The most distinctive residue of this site has no side chain: it is a glycine in a strand of the target, a DUF4307 domain-containing protein from Actinomycetes.

Target sequence: MSTMAQRGAVTWRLILATASAIGVVSVTAWYFFGQSEPTPWNKPARVDGAVVQLTYTGSECRDGARADVDEDPKRVTITVRETVRAMSCSDVGVSYDIHVRLDAPLGDRELVDGACQMPKYAHYIVCGQNKTTVEPISR

Starting minibinder, 65 residues: QPPEEPYAVRKKNGTPLLFIKRGKRVTRLGRASEEEYNDLKSKGQSDDNLPPDVQQFADKFYYLD

Predicted starting complex, target first:
């Protein structure tokens, strides 16, 4: 025969288990989905056929970076995303290189900085240079 | 040891900031005096003549008050 104390203990165990599962899911989601920030890249980009060489100025405490590429028949949009896992990394910027391989040579397609399309970065002076974003790779 | 390249860049509010570039690293040193800004401007090391990495880093501070 169940008592009030036994029913309360079972209910309390279920509440604690559910809260723990929600906590784990929340931390896991934060880890995978909340960690990268777009950042403009420096102009001009250097291009050799399908290879795009970019630099950008990122955090001294960078954990990683990637380039998200969207290729259309008239346009290639490259968005650099940086992951910073340390706390505030303050007064130092570091120039990093990123090499991007396109599915096809750039050709006469427009090369666009995807971060510069965002309101947060659209006012950056490096985003005002979009029309001259391409140079041949120097030998 | 790479040479230090100083730069002075104004924020939107007009406050000059001082940066030092050493190779691939750009360090924000803080507020420059107007005399320091004018000196660097006369040497071509100001808002009009920034390397791309200095410009991009300075952009991060442009709107900060």
């Amino acid at each position: 025969m169940s008592t009030m104390a036994q029913r309360g203990a079972v209910t309390w165990r279920l509440i604690l288990a559910t809260a723990s599962a929600i906590g784990v899911v929340s931390v896991t989601a934060w880890y995978f989905f909340g960690q990268s920030e777009p950042t403009p890249w420096n102009k001009p980009a250097r291009v050799d056929g399908a290879v795009v060489q970019l630099t950008y100025t990122g955090s001294e405490c960078r954990d990683g970076a990637r380039a998200d590429v969207d290729e259309d028949p008239k346009r290639v949009t490259i968005t650099v995303r940086e992951t910073v896992r340390a706390m505030s990394c303050s007064d130092v910027g570091v120039s990093y290189d990123i090499h991007v391989r396109l599915d096809a040579p750039l050709g006469d397609r427009e090369l666009v900085d995807g971060a510069c399309q965002m309101p947060k970065y659209a006012h950056y002076i490096v985003c005002g240079q979009n029309k001259t974003t391409v140079e041949p790779i120097s030998r | 040891q790479p040479p230090e390249e100083p730069y002075a860049v104004r924020k939107k509010n007009g406050t000059p900031l001082l940066f030092i570039k050493r190779g691939k690293r750009v360090t924000r040193l803080g507020r420059a005096s107007e005399e320091e800004y004018n000196d660097l401007k006369s040497k071509g090391q100001s808002d009009d003549n920034l390397p791309p990495d200095v410009q991009q880093f300075a952009d991060k501070f442009y709107y900060l008050d």

That glycine is Gly93. The binder's third strand and the preceding loop run alongside it, pairing backbone to backbone with target Asp91, Gly93 and Ser95. The binder's second helix lies across target Thr57 and reaches a patch running from His123 to Val126.

All structures and binding effects described here come from computation, and none has been measured in a laboratory. Each variant is made from the incumbent, the best design so far, and compared with it. Mutations always refer to the binder.

## Variant 1: Phe57Leu

Binder Phe57, in the second helix, rests against target Thr57, Asp91, Val92 and Gly93. Replacing it with leucine is predicted to weaken binding, so the starting design stays. Leucine keeps only the Gly93 contact, and binder Arg28 loses its backbone hydrogen bond with Asp91. A flat ring probably covers this stretch of strand better than a shorter, branched side chain.

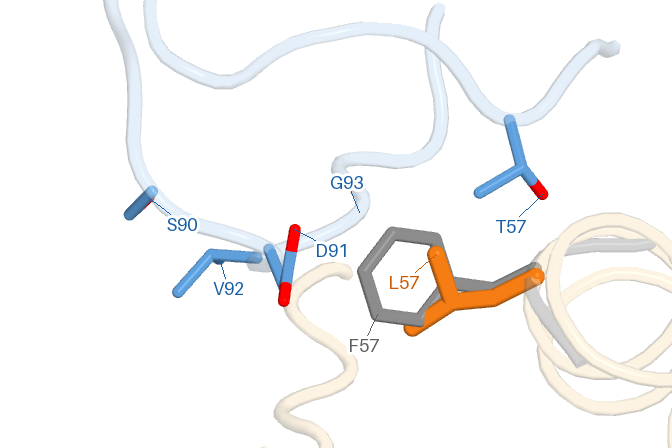
Phe57Leu near target Thr57 and Asp91 to Gly93, with the old side chain gray, the new one orange and target residues blue. Dashes in these pictures mark polar contacts in a single prediction; only those that persist from model to model count as bonds in the text.

## Variant 2: Lys60Arg

Lys60, on the same binder helix, only grazes target Thr39, Thr57 and Tyr124. Arginine leaves predicted binding essentially unchanged and is not kept. It does form a hydrogen bond to the backbone of target Thr57, but holding a long, flexible side chain still may cost about what that bond earns.

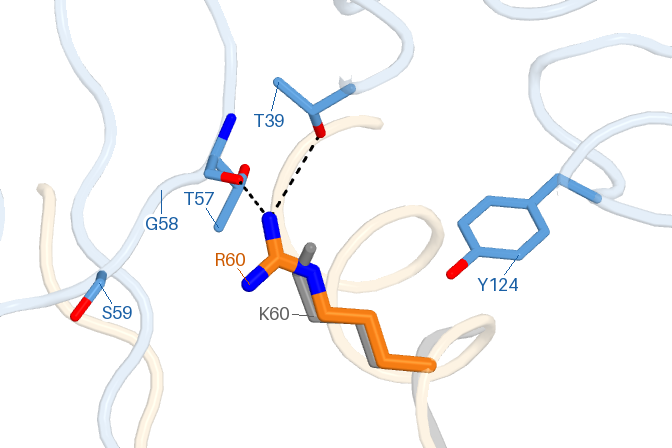
Lys60Arg beside target Thr39, Thr57 and Tyr124.

## Variant 3: Tyr63Asp

In the loop after the helix, binder Tyr63 leans on target His123. With aspartate here, binding is predicted to hold steady, and the incumbent stands. The short acid hardly reaches His123, suggesting that the ring's contact contributes little in this design.

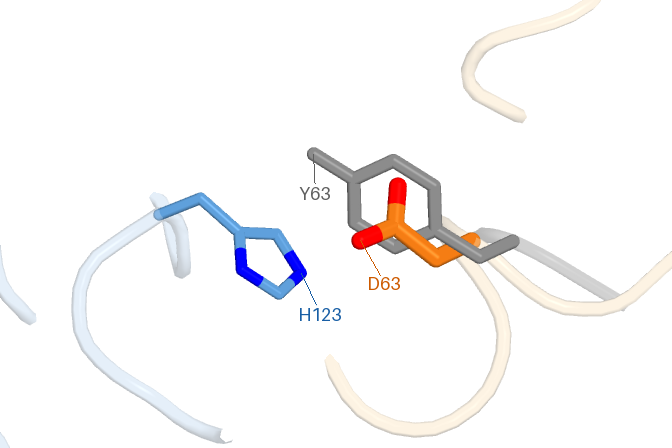
Tyr63Asp next to target His123.

## Variant 4: Lys24Glu

Binder Lys24, in the loop before the third strand, pairs its backbone with target Ser95 and forms a salt bridge with target Asp97. Reversing its charge is predicted to weaken binding, and lysine stays. Glutamate preserves the Ser95 contacts but loses the salt bridge, the likely source of the penalty.

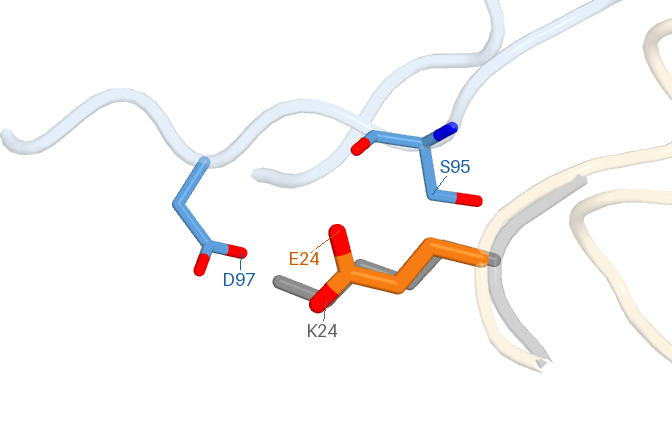
Lys24Glu with target Ser95 and Asp97.

## Variant 5: Phe57His

This mutation puts a smaller, polar ring where phenylalanine meets target Thr57, Asp91, Val92 and Gly93. It is predicted to strengthen binding, and His57 enters the incumbent.

Histidine still lies against Thr57, Val92 and Gly93, and adds hydrogen bonds to the target backbone at Asp91 and Gly93. Nearby, binder Lys60 gains a bond to the backbone of target Thr57 and binder Phe61 settles against Asp91, although binder Arg28 loses its backbone bond there. The advantage plausibly comes from a ring that both covers the strand and satisfies its polar groups, a combination neither leucine nor phenylalanine offers.

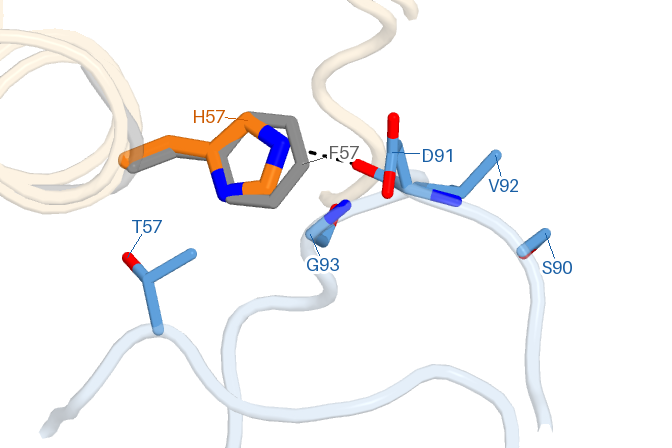
Phe57His against target Thr57, Asp91, Val92 and Gly93.

## Variant 6: Leu29Arg and Tyr62Arg

Neither Leu29, in the binder's third strand, nor Tyr62, just past its second helix, has a lasting contact with the target. Together the arginines are predicted to strengthen binding, and both are carried forward. Arg62 now lies against target Ile125, while Arg29 still makes no steady contact. The added packing may help, but neither mutation is tested alone, so the credit cannot be divided.

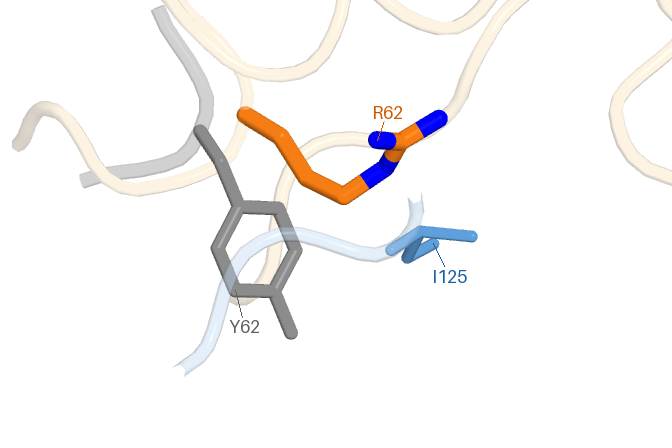
Tyr62Arg beside target Ile125.

## Variant 7: Arg25Tyr and Val26Gly

In the binder's third strand, Arg25 forms a salt bridge with target Glu60 and touches Val92, while Val26 pairs its backbone with target Gly93. The double mutation is predicted to weaken binding severely and is dropped. The variant cannot be placed reliably on the target, so its contacts are unknown. Tyrosine removes a charge and glycine tends to loosen strands; either could be responsible.

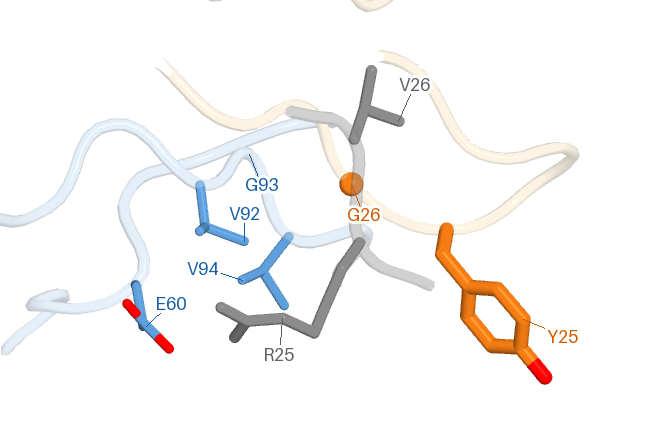
Arg25Tyr and Val26Gly with target Glu60, Val92 and Gly93.

## Variant 8: Gln56Gly and Asp59Glu

On the binder helix, Gln56 hydrogen-bonds to the backbone of target Pro40 and Thr57 and contacts target Tyr56. Binder Asp59 sits against target Tyr124 and Ile125, bonding to the backbone of Ile125 and Val126. Predicted binding is about the same after both mutations, and neither is kept.

Glycine gives up the glutamine's bonds, and glutamate loses the bond to Val126. Either these contacts matter little, or the mutations have opposing effects that cancel.

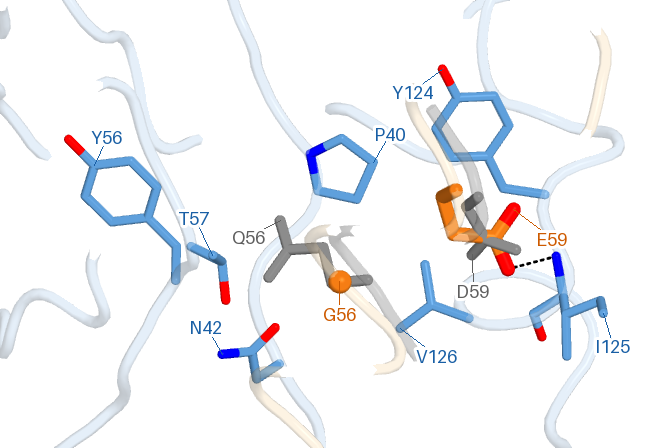
Gln56Gly and Asp59Glu among target Pro40, Thr57, Ile125 and Val126.

## Variant 9: Val26Pro and Tyr63Arg

Binder Val26 provides the strand pairing with target Gly93, while binder Tyr63 now contacts target His123 and Tyr124 and bonds to the His123 backbone. These mutations are predicted to weaken binding greatly, leaving the incumbent in place. No trustworthy bound arrangement emerges. Proline is the likelier cause, because it lacks the backbone NH used in strand pairing and position 63 tolerates aspartate in variant 3, but arginine may contribute.

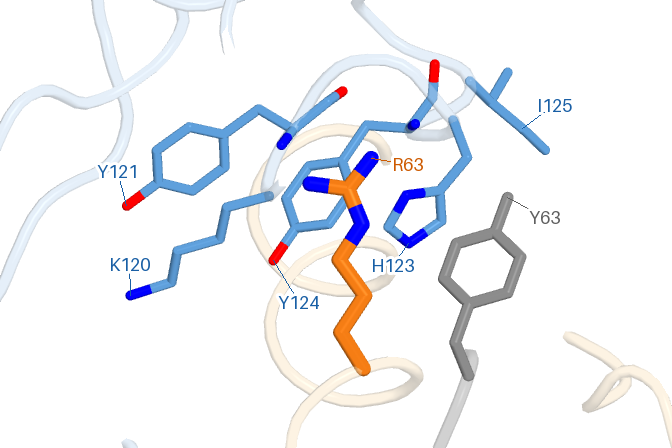
Tyr63Arg near target His123 and Tyr124, with the variant laid onto the earlier design's pose.

## Variant 10: Arg25Gln and Asp53Gly

Binder Arg25 engages target Glu60 and Val92, and Asp53, early in the binder helix, bonds through its backbone to target Thr57. A large weakening of binding is predicted, so both mutations are discarded. Gln25 still touches Val92 and Gly53 keeps the backbone bond, but the salt bridge is gone. That loss, a helix destabilized by glycine, or both could explain the result.

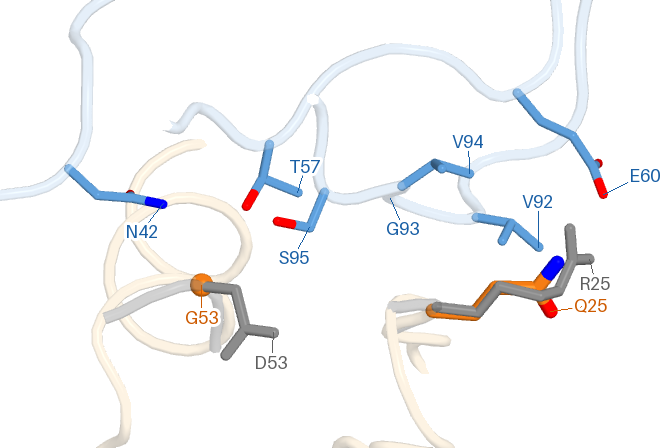
Arg25Gln and Asp53Gly with target Thr57, Glu60 and Val92.

## Variant 11: Phe61Glu

Phe61, at the end of the binder helix, rests on target Asp91. Glutamate is predicted to weaken binding sharply, and the ring is retained. The mutation puts a negative charge close to Asp91, and binder Arg28 loses its salt bridge to that same residue. Repulsion between the acids probably disturbs this whole corner.

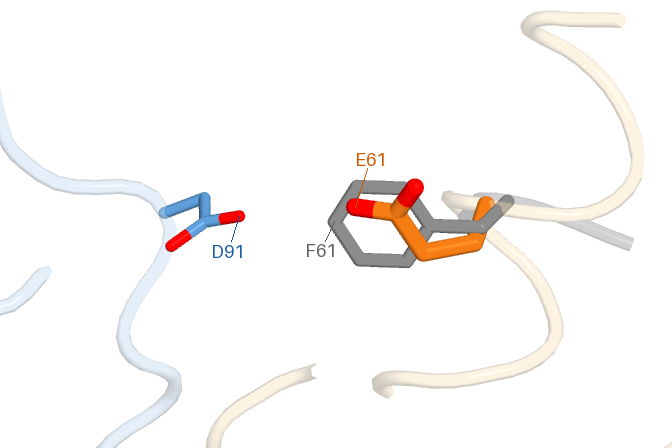
Phe61Glu next to target Asp91.

## Variant 12: Pro52Lys

Near the start of the binder helix, Pro52 touches target Asn42. The change to lysine is predicted to weaken binding and is not adopted. Lysine also touches Asn42, so the contacts do not explain the difference. Proline's rigid backbone may help set up the first helical turn.

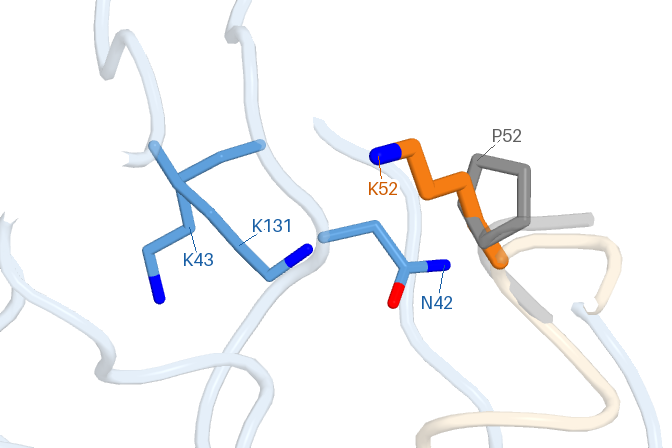
Pro52Lys near target Asn42, Lys43 and Lys131.

## Variant 13: His57Phe and Asp59Glu

Both binder residues hydrogen-bond to the target's backbone, His57 at Asp91 and Gly93, and Asp59 at Ile125 and Val126. Mutating them together is predicted to weaken binding substantially, so the incumbent stays.

Phenylalanine covers the strand without histidine's bonds, and glutamate again misses Val126. The contacts that binder Lys60 and Phe61 gained in variant 5 also vanish, although Arg28 recovers its backbone bond. That earlier comparison suggests that losing histidine accounts for at least part of the penalty.

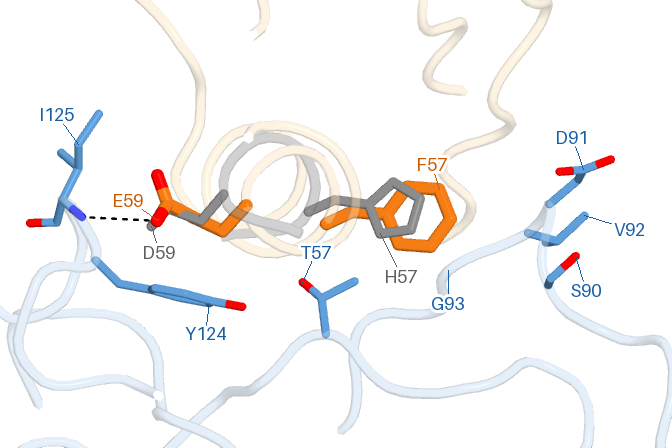
His57Phe and Asp59Glu with target Asp91, Gly93, Tyr124 and Ile125.

## Variant 14: Pro52Asp

An acid now replaces the binder proline that meets target Asn42. Binding is predicted to weaken greatly, and proline stays. Aspartate keeps the Asn42 contact, and binder Gln56 even gains a hydrogen bond to target Thr57, so the contacts again offer no explanation. Since both charges fare poorly here, the loss of proline's shape is a plausible shared cause.

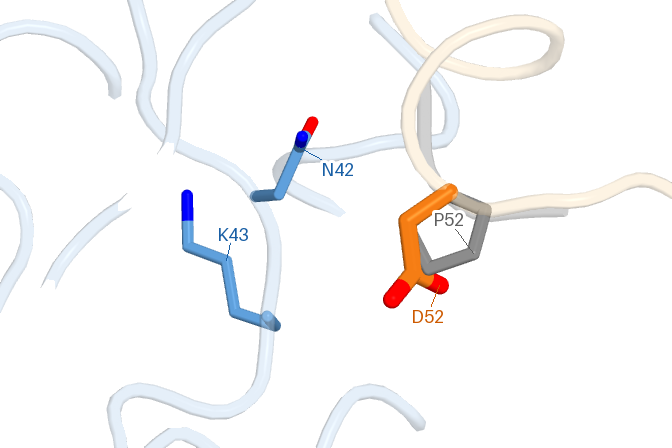
Pro52Asp beside target Asn42 and Lys43.

## Variant 15: His57Lys and Lys60Glu

Binder His57 bonds to the target backbone at Asp91 and Gly93, and binder Lys60 does so at Thr57. This pair of mutations is predicted to weaken binding drastically and is set aside. The modelled complex is too uncertain to show new contacts. Losing the ring at 57 would fit the earlier variants, but the charge reversal at 60 could matter too.

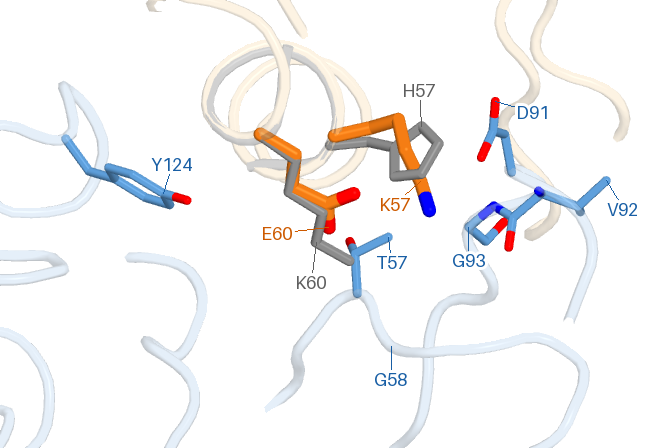
His57Lys and Lys60Glu near target Thr57, Asp91 and Gly93, overlaid on the earlier design's pose.

## Variant 16: Gln56Ala

Binder Gln56 reaches the backbone of target Pro40 and Thr57 and presses against target Tyr56. Trimming it to alanine is predicted to strengthen binding, and this variant becomes the incumbent.

Alanine only brushes target Asn42, Thr57 and Val126. Binder Asp53 gains a hydrogen bond to target Ser95, while binder Pro52 eases off Asn42. A small, helix-favoring residue may let the helix seat better. Glycine, tried in variant 8, is small but favors helices poorly, though the accompanying mutation clouds that comparison.

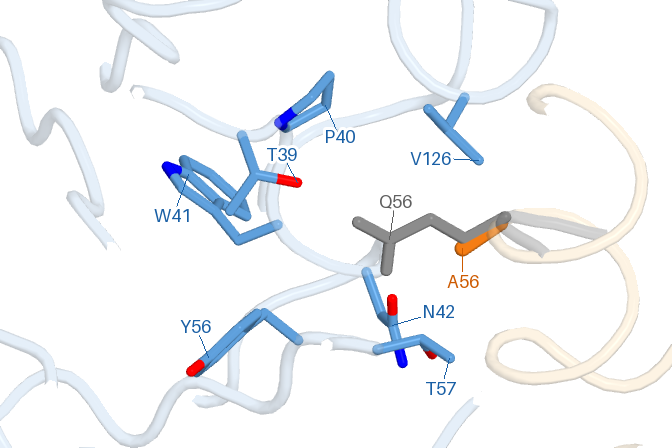
Gln56Ala among target Pro40, Asn42, Tyr56, Thr57 and Val126.

## Variant 17: Arg62Ile

From the binder's terminal loop, Arg62 lies against target Ile125. Isoleucine makes no appreciable difference to predicted binding, so arginine remains. The new side chain touches Ile125 too, suggesting that this contact depends on nonpolar surface more than on charge.

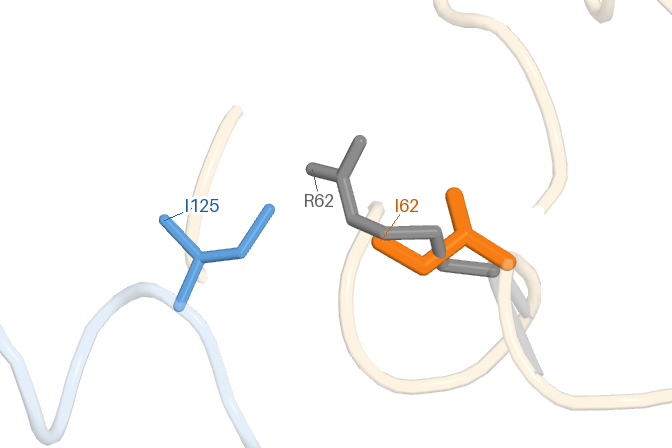
Arg62Ile against target Ile125.

## Variant 18: Asp59Gln

Binder Asp59 nestles against target Tyr124 and Ile125 and bonds to the backbone of Ile125 and Val126. Glutamine is predicted to weaken binding severely and is rejected. It loses the Val126 bond, while binder Gln55, Lys60 and Tyr63 also shed contacts.

Ile125 and Val126 begin a target helix, where exposed backbone NH groups favor a negative partner. Aspartate probably has both the charge and the length to cap it. Glutamate misses Val126 as well, and any cost in variant 8 may be masked by the removal of Gln56.

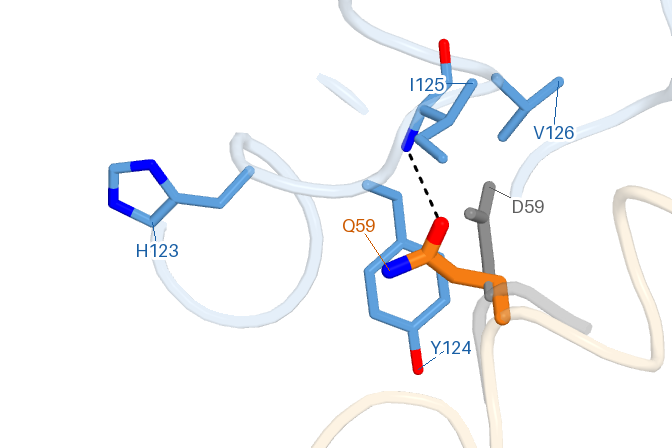
Asp59Gln with target His123 through Val126.

## Variant 19: Pro52Glu and Gln55Arg

On the binder helix, Pro52 now only skims target Asn42 and Lys43, while Gln55 lies across target Ile125 and Val126. The combination is predicted to weaken binding by a wide margin and is not kept. Glu52 touches Asn42 and Arg55 retains the glutamine's packing, though binder Tyr63 loses contact with target Tyr124. The earlier mutations at 52 make proline's loss a suspect, without clearing Arg55.

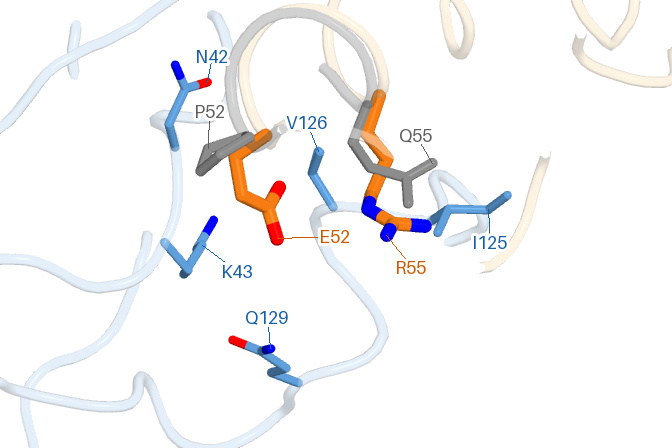
Pro52Glu and Gln55Arg near target Asn42, Lys43, Ile125 and Val126.

## The resulting design

The best design overall is variant 16, which carries Leu29Arg, Gln56Ala, Phe57His and Tyr62Arg. Together these are predicted to strengthen binding greatly over the start, and the interface is modelled with confidence.

Final sequence: QPPEEPYAVRKKNGTPLLFIKRGKRVTRRGRASEEEYNDLKSKGQSDDNLPPDVQAHADKFRYLD

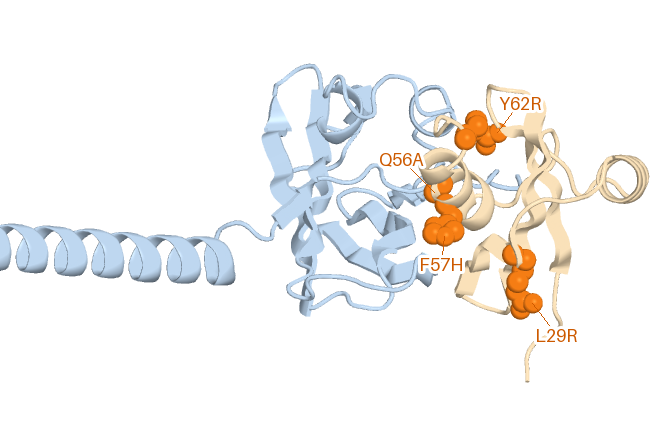
The whole final complex, with the target pale blue, the binder pale orange and side chains that differ from the start as orange spheres.

The predictions favor a binder that satisfies this target's exposed backbone. That means strand pairing through binder positions 24 and 26, a hydrogen-bonding ring such as histidine at 57 over target Gly93, and a short acid at 59 against target Ile125 and Val126. Positive side chains at binder positions 24, 25 and 28 complement target Asp97, Glu60 and Asp91, respectively. Along the binder helix, the predictions prefer proline at 52, alanine at 56 and phenylalanine at 61, while loop positions 62 and 63 appear more forgiving.

They argue against acids at 24 or 61, charged replacements for Pro52, leucine at 57 and glutamine at 59. Glycine or proline at 26 also looks best avoided, though each is tested only alongside another mutation.